# A nanobody against the Gp138 N-terminal domain-containing phage protein

The starting design is a nanobody that sets all three CDR loops against strands and loops of its target, a phage Gp138 N-terminal domain-containing protein. Nothing here is measured: structures and outcomes alike are computed predictions.

Target: MSKSIKVLDDYIEQKLYELRTTTVGRVERVNPNGTYDIQPLVMTMERGDEDGDKLPLLIEVPAIVQKVKIDGSSKLVEPDYQRGDKVLVSFCDRDVEYALQGRLSLPQDFRRHSLNDAIVIGGLS

Starting design: QVQLVESGGGVVQTGDSLMLSCTVSGHISRIALMGWFRQTPRKQREFVAAIVTKSGRLIYGNSVKGRFTVSRDNAKNMVYLRMNSLKPEDTAVYFCAVGKGLAISRNSGGFMDYWGQGTQVTVSS

Numbering is sequential along each chain, not by an antibody scheme. In CDR3, Leu102 and Ile104 form backbone hydrogen bonds with target Ile59 and Leu57. In CDR2, Arg57 forms salt bridges with target Asp37 and Glu60 but lies against the like-charged target Arg29. Residues belong to the binder unless marked as the target's.

## The surface around target Ile59

Round 1 changes isoleucine 59 to tyrosine, alanine 103 to valine and isoleucine 104 to leucine. Both isoleucines touch target Ile59, and the alanine touches target Pro56. The variant ranks better and becomes the working design. Tyr59 spans target Arg29, Leu57 and Ile59 and hydrogen-bonds to target Asp37, which loses its salt bridge to Arg57. Val103 also reaches target Leu115. Broader packing probably helps, though no single change can be credited.

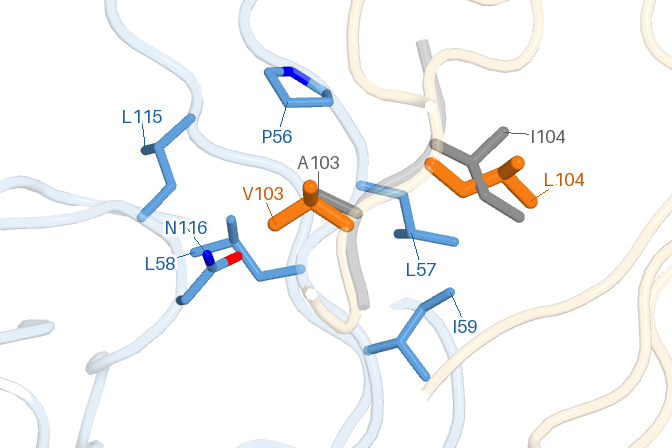
Alanine 103 to valine and isoleucine 104 to leucine near target Pro56, Ile59 and Leu115, with old side chains gray, new ones orange and target residues blue. The close-ups each come from a single predicted structure, whose polar contacts are dashed; the text follows the consensus of the predictions, so the two can differ.

Round 2 changes arginine 57 to serine, leucine 104 to asparagine and phenylalanine 111 to leucine. The arginine rests on target Arg29, the leucine on target Ile59, and the ring on target Pro56 and Leu115. Predicted affinity is far lower. Ser57 hydrogen-bonds to target Glu60, but Asn104 loses target Ile59 and Leu111 loses target Leu115, suggesting that nonpolar coverage matters.

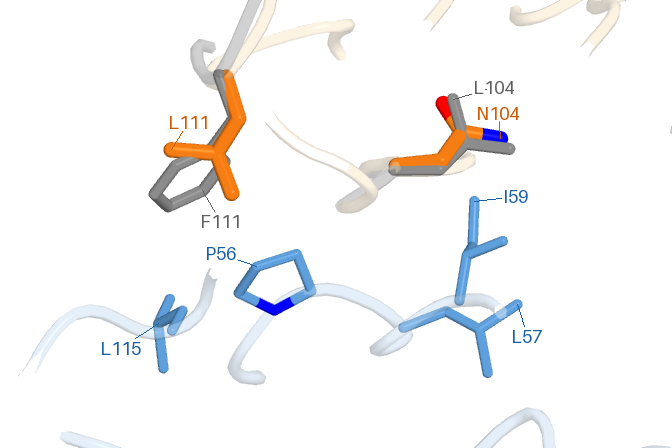
Leucine 104 to asparagine and phenylalanine 111 to leucine near target Pro56, Ile59 and Leu115.

Round 3 changes tyrosine 59 to tryptophan, replacing the partner of target Asp37, and glycine 101 to serine, where the glycine grazes target Asn116. The calculation strongly disfavors the pair. Ser101 settles against that asparagine, but Trp59 keeps only target Leu57 and Ile59. Losing the tyrosine hydroxyl's hydrogen bond is a plausible cost.

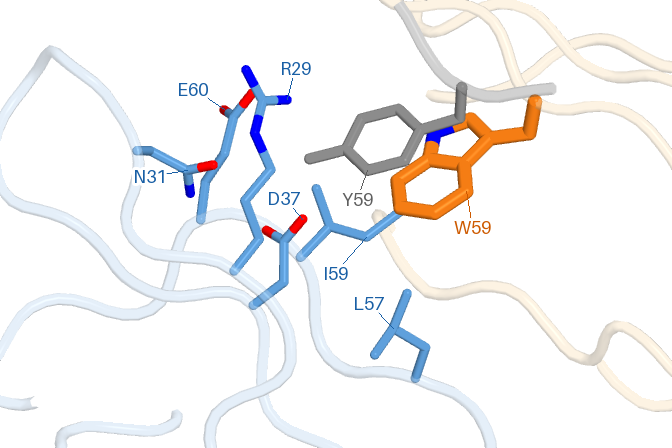
Tyrosine 59 to tryptophan near target Arg29, Asp37 and Ile59.

Round 4 changes valine 52 to isoleucine, valine 103 to leucine and leucine 104 to threonine. The originals touch target Glu60, Pro56 with Leu115, and Ile59, respectively. This ranks far worse. No reliable pose emerges, so contacts cannot explain why.

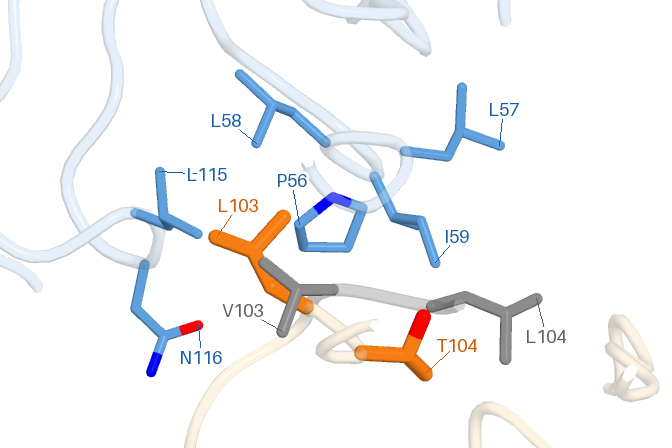
Valine 103 to leucine and leucine 104 to threonine near target Pro56, Ile59 and Leu115.

Round 5 replaces three side chains lying on target Ile59: tyrosine 59 to glycine, leucine 102 to alanine and leucine 104 to tyrosine. Predicted affinity is much lower, and the binder's placement is uncertain. Shrinking two of them may hollow out the interface.

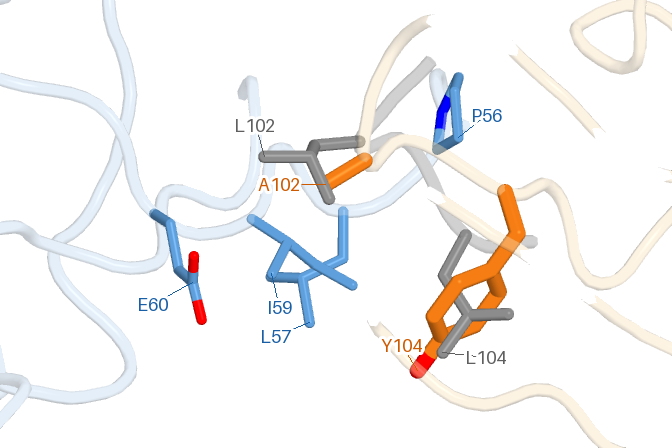
Leucine 102 to alanine and leucine 104 to tyrosine near target Leu57 and Ile59.

## The polar contacts of CDR1 and CDR2

Round 6 changes lysine 54 to tyrosine, serine 55 to glycine and leucine 104 to isoleucine. The lysine pairs with target Glu97, the serine hydrogen-bonds to target Glu60, and the leucine covers target Ile59. The set is heavily disfavored. Ile104 preserves the leucine's contacts while Tyr54 and Gly55 hold none steadily, which points to the lost polar bonds.

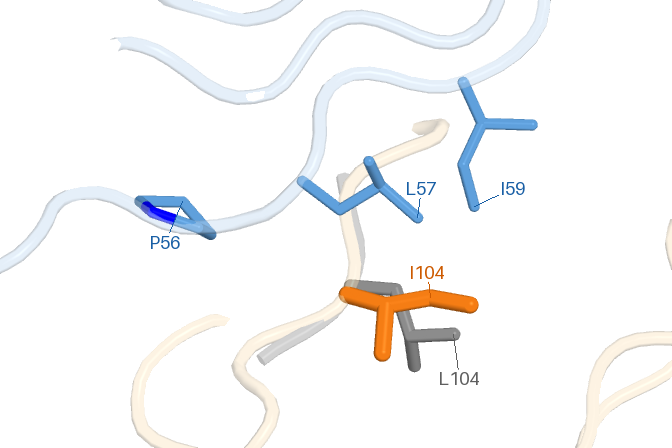
Leucine 104 to isoleucine near target Leu57 and Ile59.

Round 7 changes arginine 30 to glutamate, arginine 57 to lysine and arginine 106 to methionine. These arginines respectively pair with target Asp109, lean on target Arg29 and brush target Leu57. The result ranks worse. Lys57 adds a hydrogen bond to target Asn31, but Glu30 and Met106 disengage. Target Asp109 may repel the new glutamate.

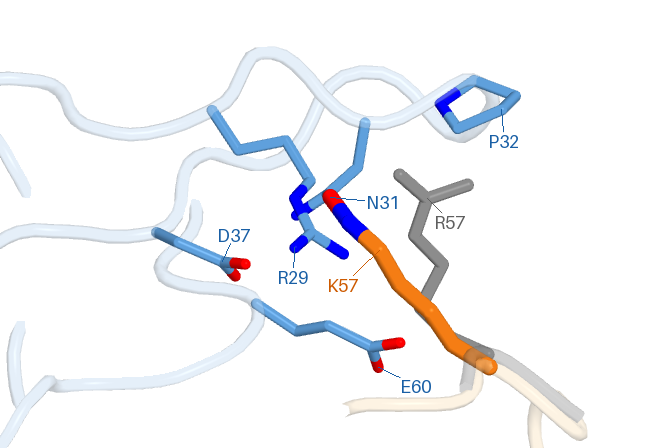
Arginine 57 to lysine near target Arg29 and Asn31.

Round 8 changes serine 55 to proline and leucine 58 to glutamine. The serine hydrogen-bonds to target Glu60, and the leucine's backbone to target Arg29. Predicted affinity is lower. Both bonds disappear, as does the Lys54 salt bridge, perhaps because proline lacks a hydroxyl and constrains the loop.

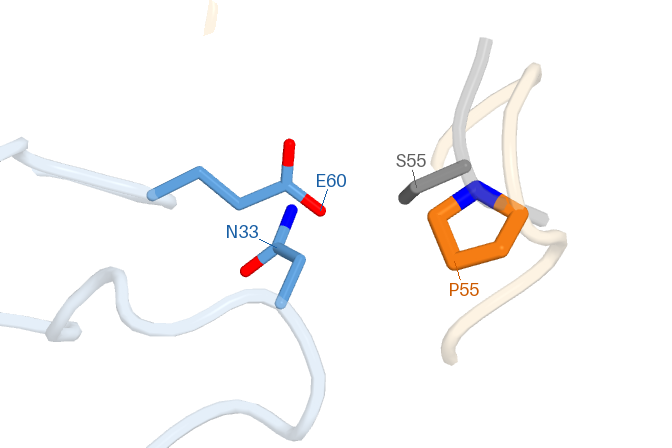
Serine 55 to proline near target Asn33 and Glu60.

## Where CDR2 meets CDR3

Round 9 changes leucine 58 to isoleucine, tyrosine 59 to tryptophan and leucine 104 to alanine. Their partners include target Arg29, Asp37 and Ile59, in that order. The variant ranks far worse and has no dependable pose. Removing both a hydroxyl and nonpolar bulk could be responsible.

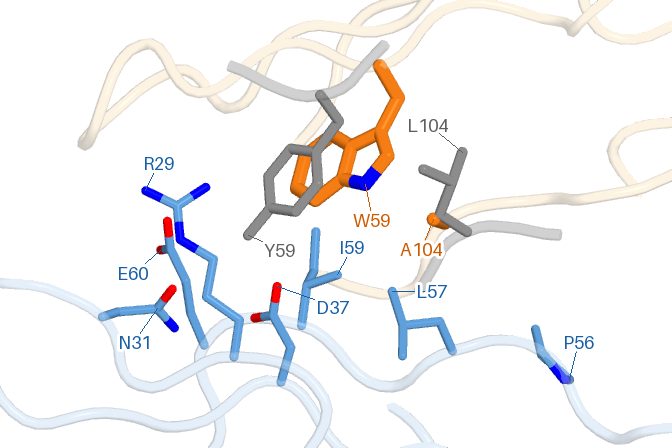
Tyrosine 59 to tryptophan and leucine 104 to alanine near target Asp37, Leu57 and Ile59.

Round 10 changes tyrosine 59 to isoleucine, leucine 102 to phenylalanine and leucine 104 to phenylalanine, all in contact with target Ile59. The calculation disfavors this by a wide margin. Both rings retain the leucines' packing and backbone bonds, whereas binder Ile59 only skims the target, so the missing tyrosine is the likelier cause.

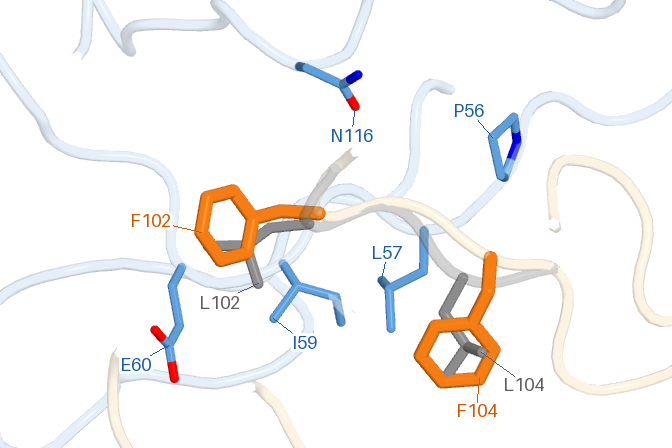
Leucines 102 and 104 to phenylalanine near target Leu57 and Ile59.

## The rim of the interface

Round 11 changes leucine 33 to isoleucine, arginine 57 to lysine and glycine 101 to glutamine. The old residues touch target Ile59, Arg29 and, lightly, Asn116. The ranking is about level, and the round 1 design stays. Lys57 bonds to target Asn31 and Gln101 meets target Asn116, possibly offsetting looser packing around target Ile59.

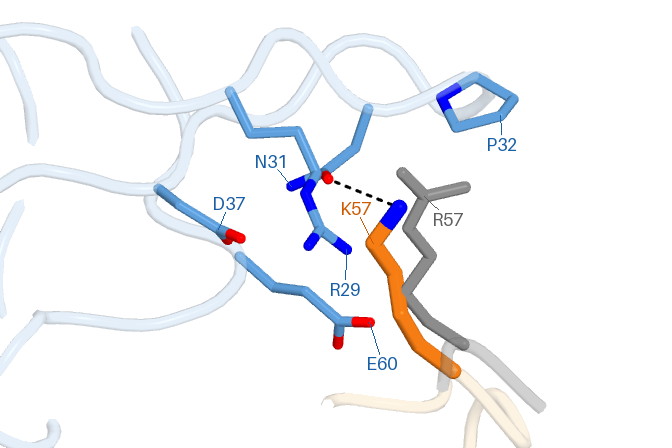
Arginine 57 to lysine near target Arg29, Asn31 and Glu60.

Round 12 changes arginine 30 to glycine and phenylalanine 111 to tyrosine. The arginine contacts target Gln108 and Asp109, and the ring covers target Pro56 and Leu115. Predicted affinity is essentially unchanged, and neither change is kept. Tyr111 holds the same partners, while Gly30 has none. The lost salt bridge may be worth little with the positive target Arg111 nearby.

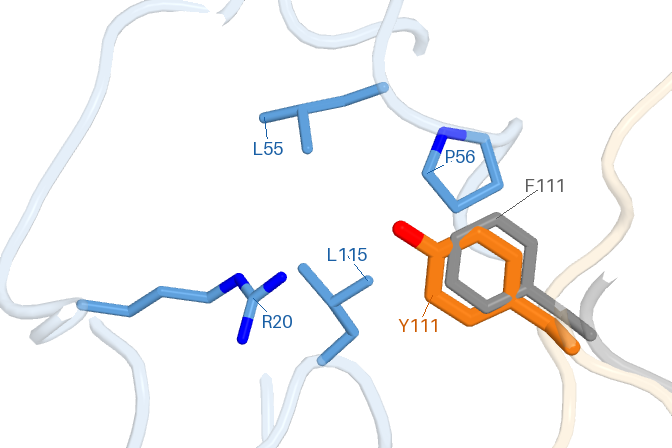
Phenylalanine 111 to tyrosine near target Pro56 and Leu115.

Round 13 changes arginine 57 to asparagine and leucine 58 to glutamate. Both contact target Arg29, the leucine through its backbone. Favored by the calculation, this becomes the working design. Asn57 hydrogen-bonds to target Asn31 and Glu60, and Glu58 keeps the backbone bond. Removing a positive charge and adding a negative one probably suits target Arg29, though the effects are not separated.

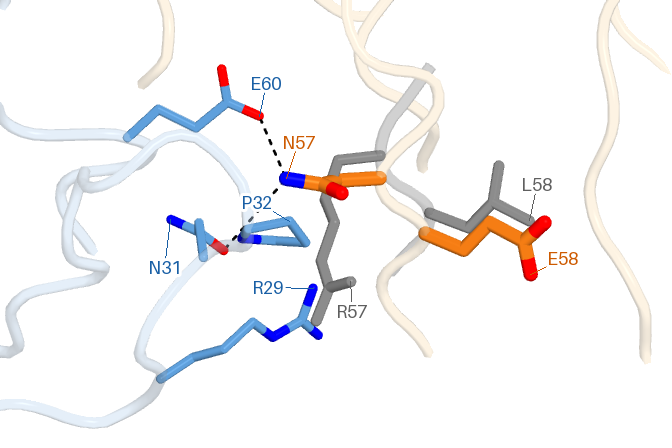
Arginine 57 to asparagine and leucine 58 to glutamate near target Arg29, Asn31 and Glu60.

Round 14 changes alanine 32 to lysine and phenylalanine 111 to tyrosine. The alanine has no lasting contact, and the ring lies on target Pro56 and Leu115. Predicted affinity is higher, and both changes join the working design. Lys32 forms a salt bridge with target Glu97, the likelier source of the gain since Tyr111 adds no partners.

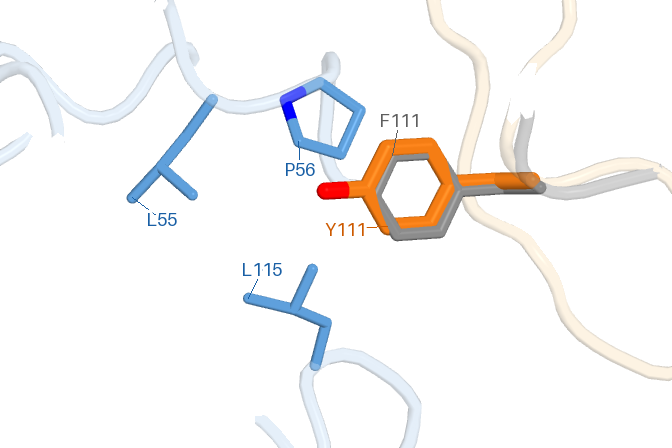
Phenylalanine 111 to tyrosine near target Leu55, Pro56 and Leu115.

Round 15 changes leucine 33 to arginine, tyrosine 59 to valine and glycine 101 to threonine. The first two touch target Ile59, and the glycine grazes target Asn116. The variant ranks far worse and cannot be placed reliably. Adding charge beside a nonpolar patch and losing the tyrosine may both hurt.

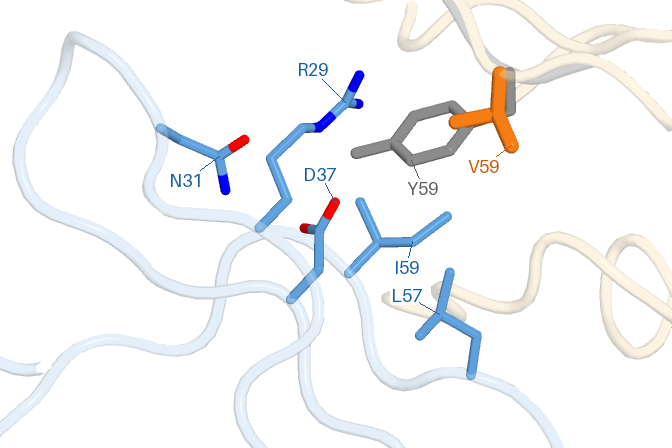
Tyrosine 59 to valine, laid onto the working design's pose, near target Arg29, Asp37 and Ile59.

## The whole interface

The best design comes from round 14, includes the changes of rounds 1 and 13, and ranks far better than the start.

Final design: QVQLVESGGGVVQTGDSLMLSCTVSGHISRIKLMGWFRQTPRKQREFVAAIVTKSGNEYYGNSVKGRFTVSRDNAKNMVYLRMNSLKPEDTAVYFCAVGKGLVLSRNSGGYMDYWGQGTQVTVSS

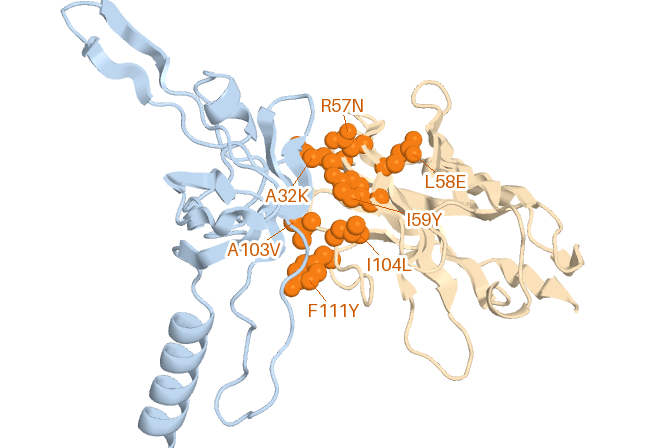
The final complex, with the target pale blue, the binder pale orange and side chains that differ from the start as orange spheres.

The predictions favor a nonpolar center: Leu33, Leu102 and Leu104 around target Ile59, with CDR3's backbone hydrogen bonds intact, and Val103 plus an aromatic residue at 111 over target Pro56 and Leu115. At binder position 59 they favor tyrosine, which combines broad packing with a hydrogen bond to target Asp37. At the rim they favor complementary polar groups: Lys32 for target Glu97, Ser55 and Asn57 for target Glu60, and a neutral 57 with an acidic 58 near target Arg29.

The calculations argue against replacing Tyr59, putting small or polar residues at 104, or giving up the Ser55 hydrogen bond. Each of these is tested only alongside other changes, so its individual cost remains an inference.